# Designing a minibinder against a DUF2218 protein

The target is a DUF2218 domain-containing protein from Actinomycetota, possibly represented here by one domain. The binding site lies mostly on its strands, where arginines and acidic residues surround aromatic and aliphatic side chains.

Target sequence: MLIAEANVETERSSRYLVQLCRHLDHKANSHPDVQARTTWRDDYGIADFGWGRCICRADPGALKVRVEALDEEKLARVKGVVTERLMGFGRRDQLTVTWASPQHGGSAPAQTATDTTTGERASHD

The starting design is a helical minibinder of 64 residues: GPTQAQIDEAYALLHELMEAFQRKGGRSKILNRKIYRLVDKAMFAPSVELVAEIKAVRAEVDAL

Computed backbone of the complex, before any changes:
């Protein structure tokens, strides 16, 4: 499974967790190609897409989101939907969503150019 | 470590556990914390014992 994680700073983490989970749930029928069997509470939720999953935790001051998918295309699709919905829901709070991959990139030595061009200027050693 | 099938089973059982807890009203802070920690374990520290741990907490929820 490929993994991406986001930490969304907000004082309304539970509210956004619930809105996100409701939107992802298959009963909402919001995204026919990204529908999940979703179960949630105010402080955590799980969405199961079959080919991947989205797990959410509402901490004080932050909504933490983890997405897992079988391939990069599916991972990018879920990240996109989550980002769009959170930014739409959170326009009043000026939410920002930044994704990170926890130590994923194969067994090669650290890549310096590719990772830095996705988030910041390349570092030259 | 656990196989991918064991991890997938753990998430399926967690899903059912959360639904069962909600049907019982979802009011126990102790059980909510146990379920939260099981979700966290599934995400970051899964083990071959995780399925059994989830089933044990499910029995506590069913007894409510």
């Amino acid at each position: 499974m490929l993994i991406a994680e986001a930490n969304v700073e907000t004082e309304r983490s539970s509210r956004y967790l619930v809105q996100l989970c409701r939107h992802l749930d298959h009963k909402a029928n919001s995204h026919p190609d990204v529908q999940a069997r979703t179960t949630w509470r105010d402080d955590y939720g799980i969405a199961d897409f079959g080919w991947g999953r989205c797990i959410c935790r509402a901490d004080p001051g932050a909504l933490k989101v983890r997405v897992e998918a079988l391939d990069e295309e599916k991972l990018a699709r879920v990240k996109g939907v989550v980002t769009e919905r959170l930014m739409g829901f959170g326009r009043r709070d000026q939410l920002t969503v930044t994704w990170a991959s926890p130590q994923h990139g194969g067994s090669a030595p650290a890549q310096t150019a590719t990772d830095t061009t996705t988030g910041e200027r390349a570092s030259h050693d | 470590g656990p196989t991918q099938a064991q991890i997938d089973e753990a998430y399926a059982l967690l899903h059912e556990l959360m639904e069962a807890f909600q049907r019982k009203g979802g009011r126990s802070k102790i059980l909510n914390r146990k379920i939260y920690r099981l979700v966290d374990k599934a995400m970051f520290a899964p083990s071959v014992e995780l399925v059994a741990e989830i089933k044990a907490v499910r029995a506590e929820v069913d007894a409510l």

Every structure and binding effect here is a model's prediction, presumably a reasonable guess, and none has been measured. Each variant is made from the best design so far, the baseline, and compared with it. Edits always name binder residues.

## G1S/D40E/F44Y

What follows from a new first residue and two conservative edits in helix 2?

Predicted affinity increases, and this variant becomes the baseline. E40 keeps the salt bridge to target R57 and now also packs against it, plausibly thanks to its extra methylene. Binder Y44 rests on R57 as the phenylalanine did, while S1 has no lasting contact. The edits arrive together, so none can take sole credit.

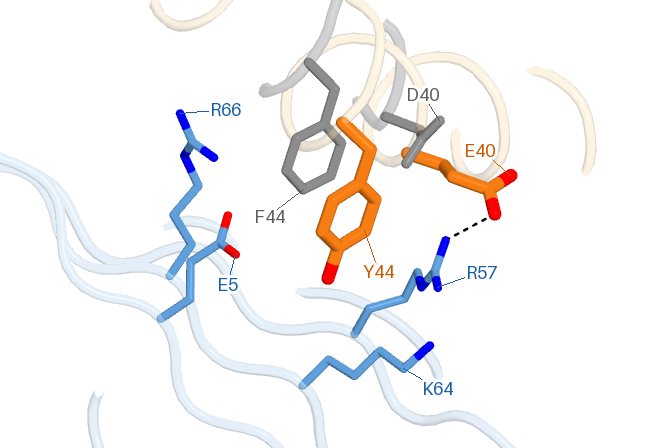
F44Y and D40E near target R57, K64 and R66, with old side chains gray, new ones orange and target residues blue. Here and below, any dashes link polar atoms that lie close in one sampled model; only those that persist from model to model count as bonds in the text.

## Y11V/N32D/E40N/M43L

How does the binder fare with these edits across both contacting helices?

It ranks about level, so the baseline stays. V11 still packs on target R53 and I55, and L43 on I55 and R66, though the backbone hydrogen bond to R66 goes. N40 trades its salt bridge with target R57 for a hydrogen bond, while D32 gains a salt bridge with target R41. Gains and losses may cancel.

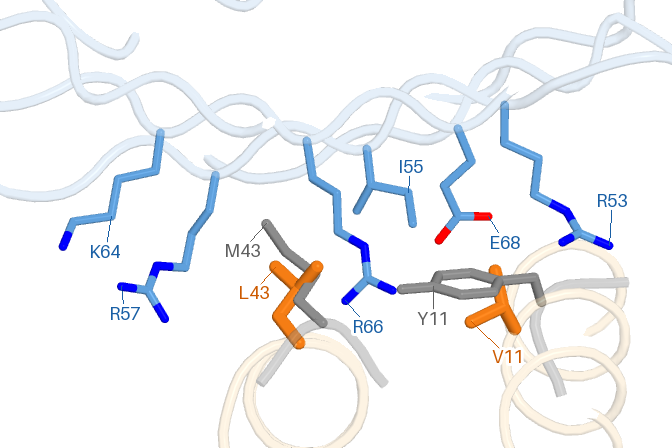
M43L and Y11V beside target R53, I55 and R66.

## H15E/M18L/G26E/I35V

What happens with two new glutamates and two aliphatic swaps?

The variant is far less likely to bind, by the model, and is dropped. It cannot be placed reliably, so only the old contacts offer clues. H15 hydrogen-bonds to target R37 and T39, M18 and I35 pack on target Y44, and the G26 backbone bonds to target R41. Disturbing any of these could be responsible.

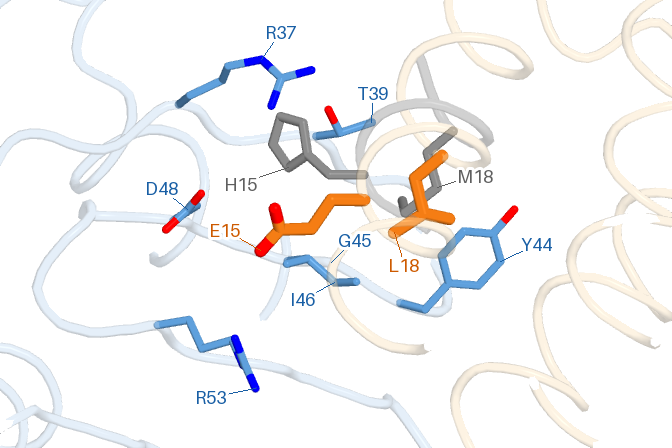
H15E and M18L near target R37, T39, Y44 and I46.

## E19R/F21G/Y36R

Where do two arginines and a glycine leave the design?

It ranks lower and is set aside. R19 puts a positive charge beside target R37, where E19 made a salt bridge, and G21 loses the ring that lay against target R41. R36 pairs with target D43 and D59 but also sits near the positive R57. Repulsion and lost packing probably outweigh the new pairs.

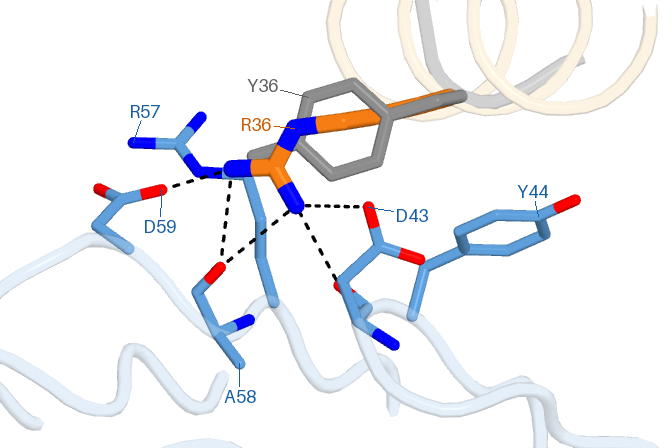
Y36R among target D43, Y44, R57 and D59.

## D8L/H15A

What if two polar residues in helix 1 become nonpolar?

Predicted affinity decreases sharply, and neither edit is kept. No reliable bound structure emerges. Leucine cannot reproduce the salt bridge from D8 to target R53, and alanine is probably too short to cover target R37 and T38 as H15 does. Either loss, or both, may matter.

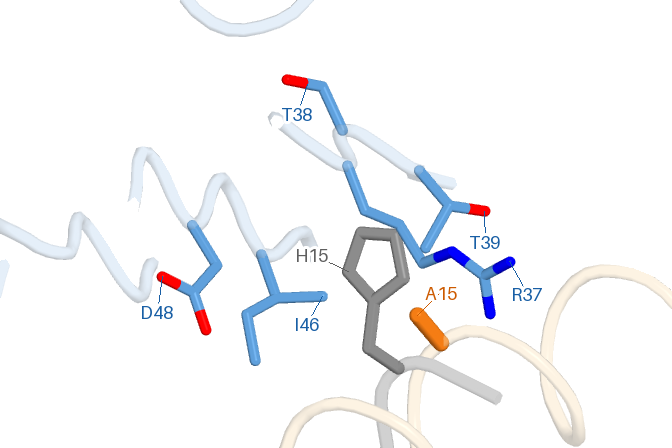
H15A facing target R37, T38, T39 and I46.

## Y11L/E19S/Y36W/M43Y

How does the model judge a rearranged set of aromatic residues, plus a serine?

This variant ranks far lower, with no dependable placement, and the baseline stands. S19 removes the charge that paired with target R37. W36 lacks the tyrosine hydroxyl, in a spot that hydrogen-bonds to target R57 and D59. Y43 puts a rigid ring where flexible methionine lay on target I55 and R66. The cause cannot be singled out.

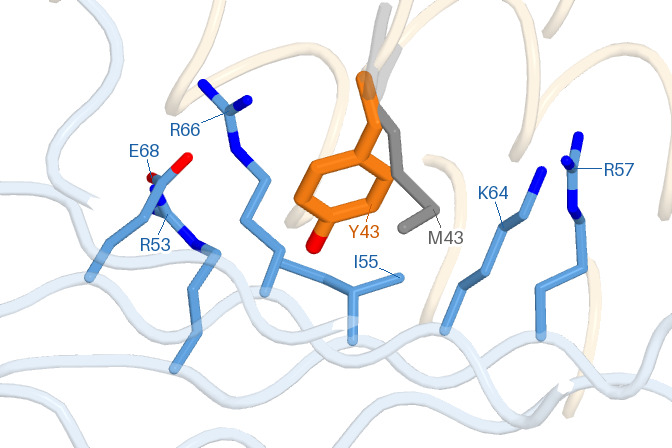
M43Y near target I55, R57 and R66, with the variant laid onto the earlier design's pose.

## Q22N/N32R/M43Y

What does tyrosine at 43 do alongside different edits?

Again the design is much less likely to bind, by the model, and it is discarded without a trustworthy structure. Q22 only grazes the target, but N32 hydrogen-bonds to target R41, D43 and Y44, and arginine there might repel R41. M43Y now appears in two large drops, which casts suspicion on it without isolating it.

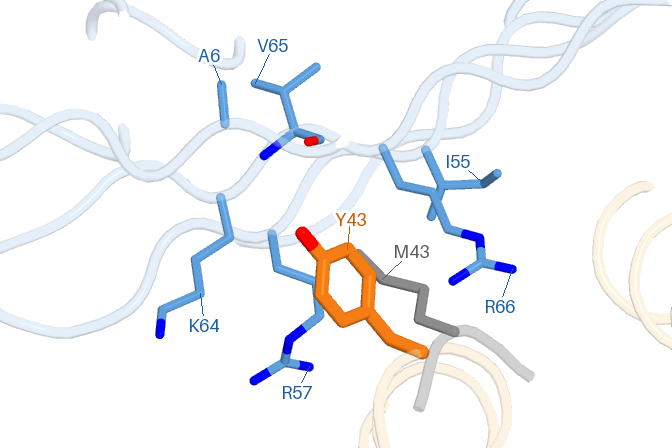
M43Y beside target I55, R57, K64 and R66.

## L14I/H15R/I35K/Y36R

What comes of adding three positive charges and swapping a leucine for isoleucine?

Predicted affinity decreases greatly, so the baseline is unchanged. K35 and R36 form salt bridges with target D42 and D43, and I14 still just brushes target I46. However, R15 loses the histidine's hydrogen bonds, and R36 those to target R57 and D59. The E19 and G26 links to target R37 and R41 also disappear. The new salt bridges seem a poor exchange.

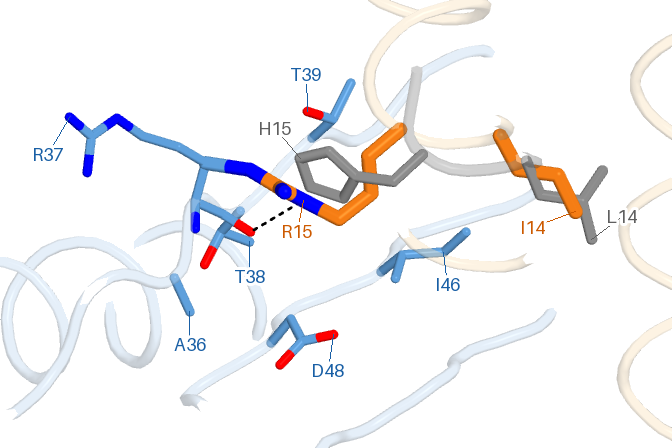
H15R and L14I near target R37, T39 and I46.

## H15M/N32H/A42L/E49G

What is the effect of methionine at 15, histidine at 32, leucine at 42 and glycine at 49?

The variant ranks higher and is the new baseline. M15 gives up hydrogen bonds but spreads across target R37, T39, I46 and D48. L42 reaches target I55, which alanine did not, and binder Y11 gains contact with target I46 and E68. H32 retains a hydrogen bond to target D43 and packing on target Y44, while G49 stays off the interface. Broader nonpolar contact is a plausible explanation.

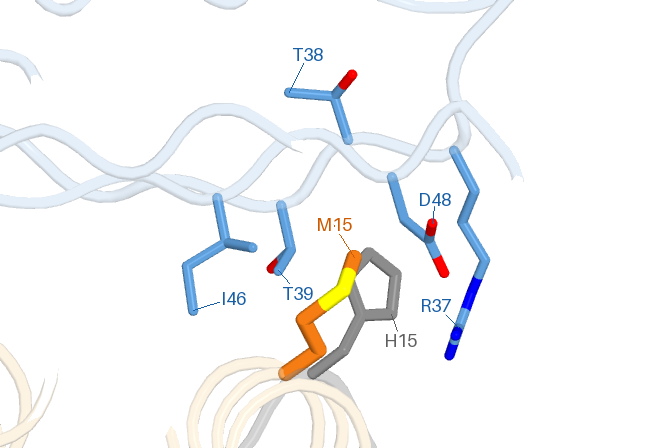
H15M against target R37, T39, I46 and D48.

## M18L/E40K

What happens when an aliphatic swap accompanies a charge reversal?

By the model, binding becomes far less likely, and both edits are dropped. L18 touches target T39, Y44 and I46 just as methionine did. K40 still lies against target R57 but replaces attraction with like charge, making it the stronger suspect. Still, M18L was also part of an earlier large drop and cannot be cleared.

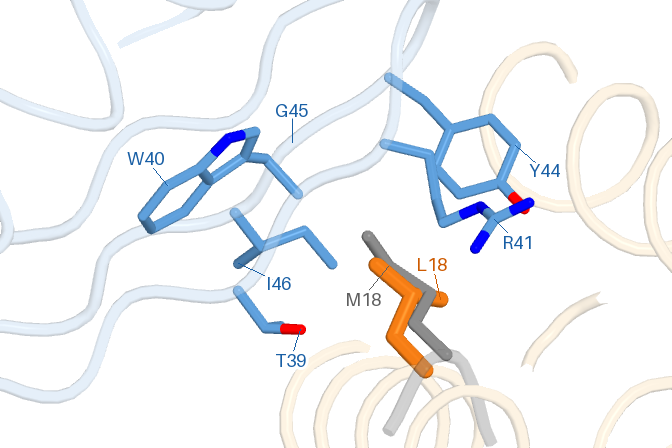
M18L beside target T39, Y44 and I46.

## V51I/L64Q

What do edits in helix 3 and at the chain's end do?

Predicted affinity increases, and both are carried forward into the baseline. Neither position holds a steady contact with the target before or after, so contacts do not explain the gain. An effect on the binder's own fold is possible.

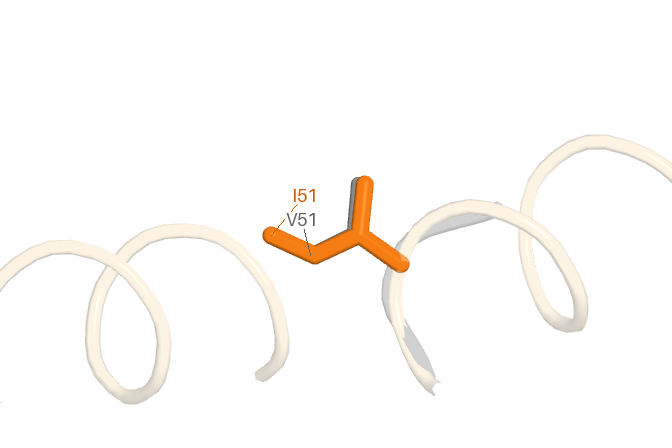
V51I, with no target residue close enough to be drawn.

## Y11K/F21I/V39T/L42F

What follows from changing four residues that pack on the target?

The design ranks much lower, has no credible bound arrangement and is not kept. In the baseline, Y11, V39 and L42 all meet target I55, while F21 lies on target R41. Lysine and threonine bring polarity to the I55 patch, and phenylalanine may crowd it, though the individual effects are unknown.

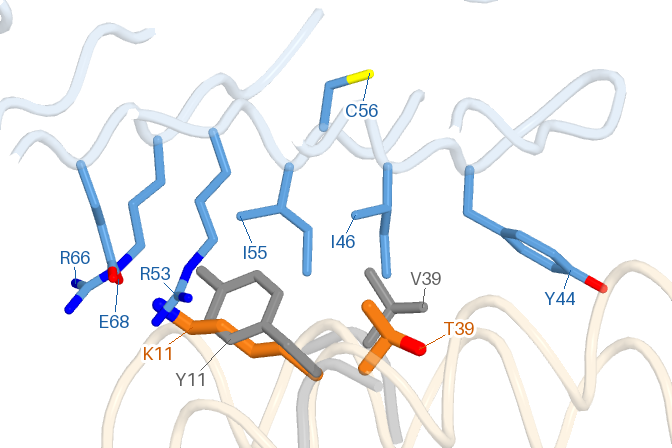
Y11K and V39T near target Y44, I46, R53 and I55, with the variant laid onto the earlier design's pose.

## D8E/Y11K/Y36F

How does lysine at 11 fare with two conservative edits?

A large decrease in predicted affinity leaves the baseline in place. E8 preserves the salt bridge to target R53. K11 brings like charge to that arginine and loses the tyrosine's contacts with target I46, I55 and E68. F36 keeps its packing but, lacking a hydroxyl, loses hydrogen bonds to target R57, D59 and the A58 backbone. Both tyrosine edits plausibly contribute.

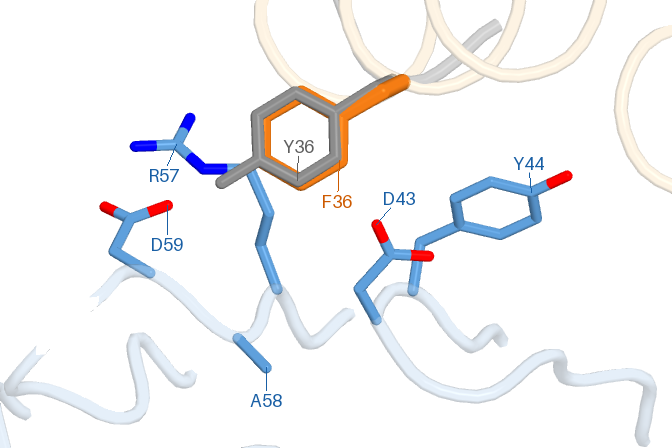
Y36F among target Y44, R57, A58 and D59.

## D8G/M15R/F21N

What do these edits along helix 1 produce?

The variant is far less likely to bind, by the model, and is dropped. Each edit alters contact with a target arginine: G8 cannot pair with R53, R15 sets positive charge beside R37, and N21 loses hold of R41. R15 also gives up the methionine's packing on target I46. Any of these could contribute.

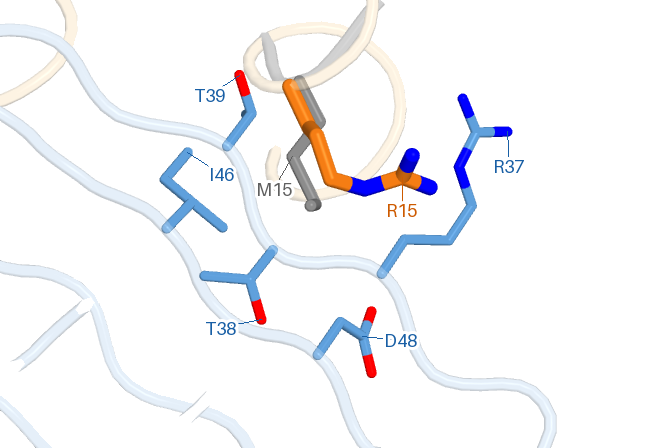
M15R near target R37, T39 and I46.

## I7F/L14S/H32F

What results from two new phenylalanines and a serine?

It ranks far lower and is not adopted. The binder shifts to a different pose, with F32 lying across target T39, W40, R41, Y44, G45 and I46 and no longer bonding to D43. S14 exchanges packing on target I46 for a hydrogen bond to target R53, and F7 makes no lasting contact. Extensive packing by one residue apparently does not compensate for the rearrangement.

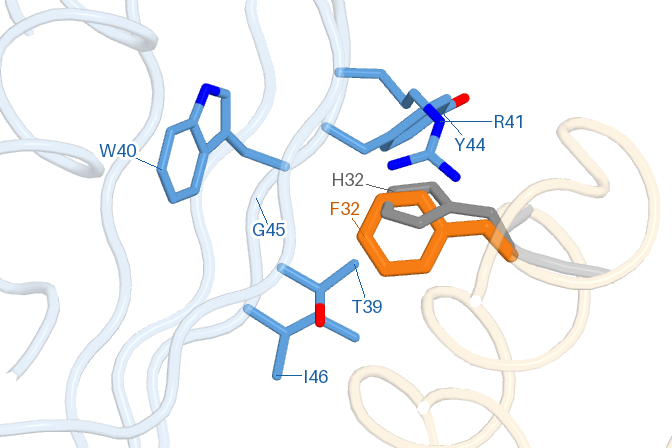
H32F near target W40, R41, Y44 and I46, with the old binder laid onto the new pose.

## F21Y/L42I/Y44H

What is the effect of two ring swaps and a leucine-to-isoleucine edit?

Predicted affinity decreases, and the baseline holds. Y21 only skims target R41, and both I42 and binder V39 lose touch with target I55. H44 hydrogen-bonds to target R57, where the tyrosine packed on target K64. Thinner packing is a reasonable explanation.

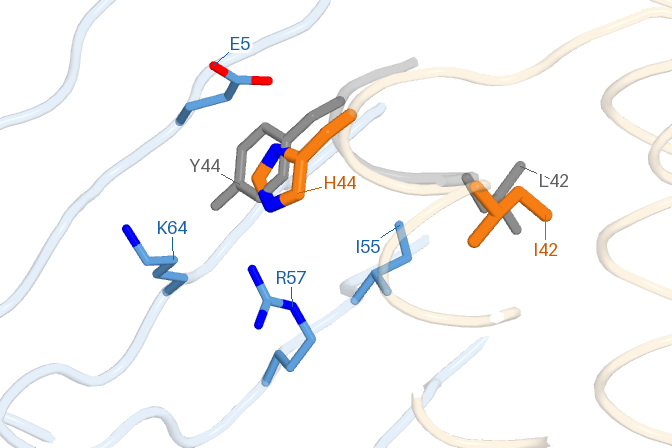
Y44H and L42I near target I55, R57 and K64.

## The best design and what the target wants

The best design carries G1S/H15M/N32H/D40E/A42L/F44Y/E49G/V51I/L64Q. It ranks far above the start, and the model is confident in its interface.

Final sequence: SPTQAQIDEAYALLMELMEAFQRKGGRSKILHRKIYRLVEKLMYAPSVGLIAEIKAVRAEVDAQ

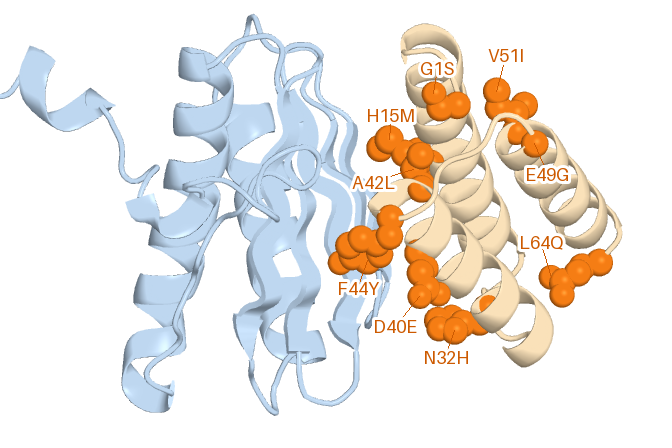
The whole final complex, with the target pale blue, the binder pale orange and side chains that differ from the start as orange spheres.

The predictions favor a nonpolar center covering target Y44, I46 and I55. Binder L14, M15 and M18 supply it from helix 1, and I35, V39, L42 and M43 from helix 2. Y11 adds packing and a hydrogen bond to target E68, although valine is tolerated there in one combination.

Around this center, they favor acidic residues at binder positions 8, 19 and 40, facing target R53, R37 and R57. Neutral asparagine at 40 is tolerated in a variant that gains a salt bridge elsewhere. Tyrosine at 36 offers both a ring and a hydroxyl near target R57 and D59, histidine at 32 bonds to target D43, and F21 and the G26 backbone hold target R41.

The predictions disfavor positive charge near the target's arginines, especially at binder positions 11, 15, 19 and 40, as well as tyrosine at 43 and replacements for F21 or Y36. Because every variant combines edits, these preferences are inferred from patterns and are not established for any single position.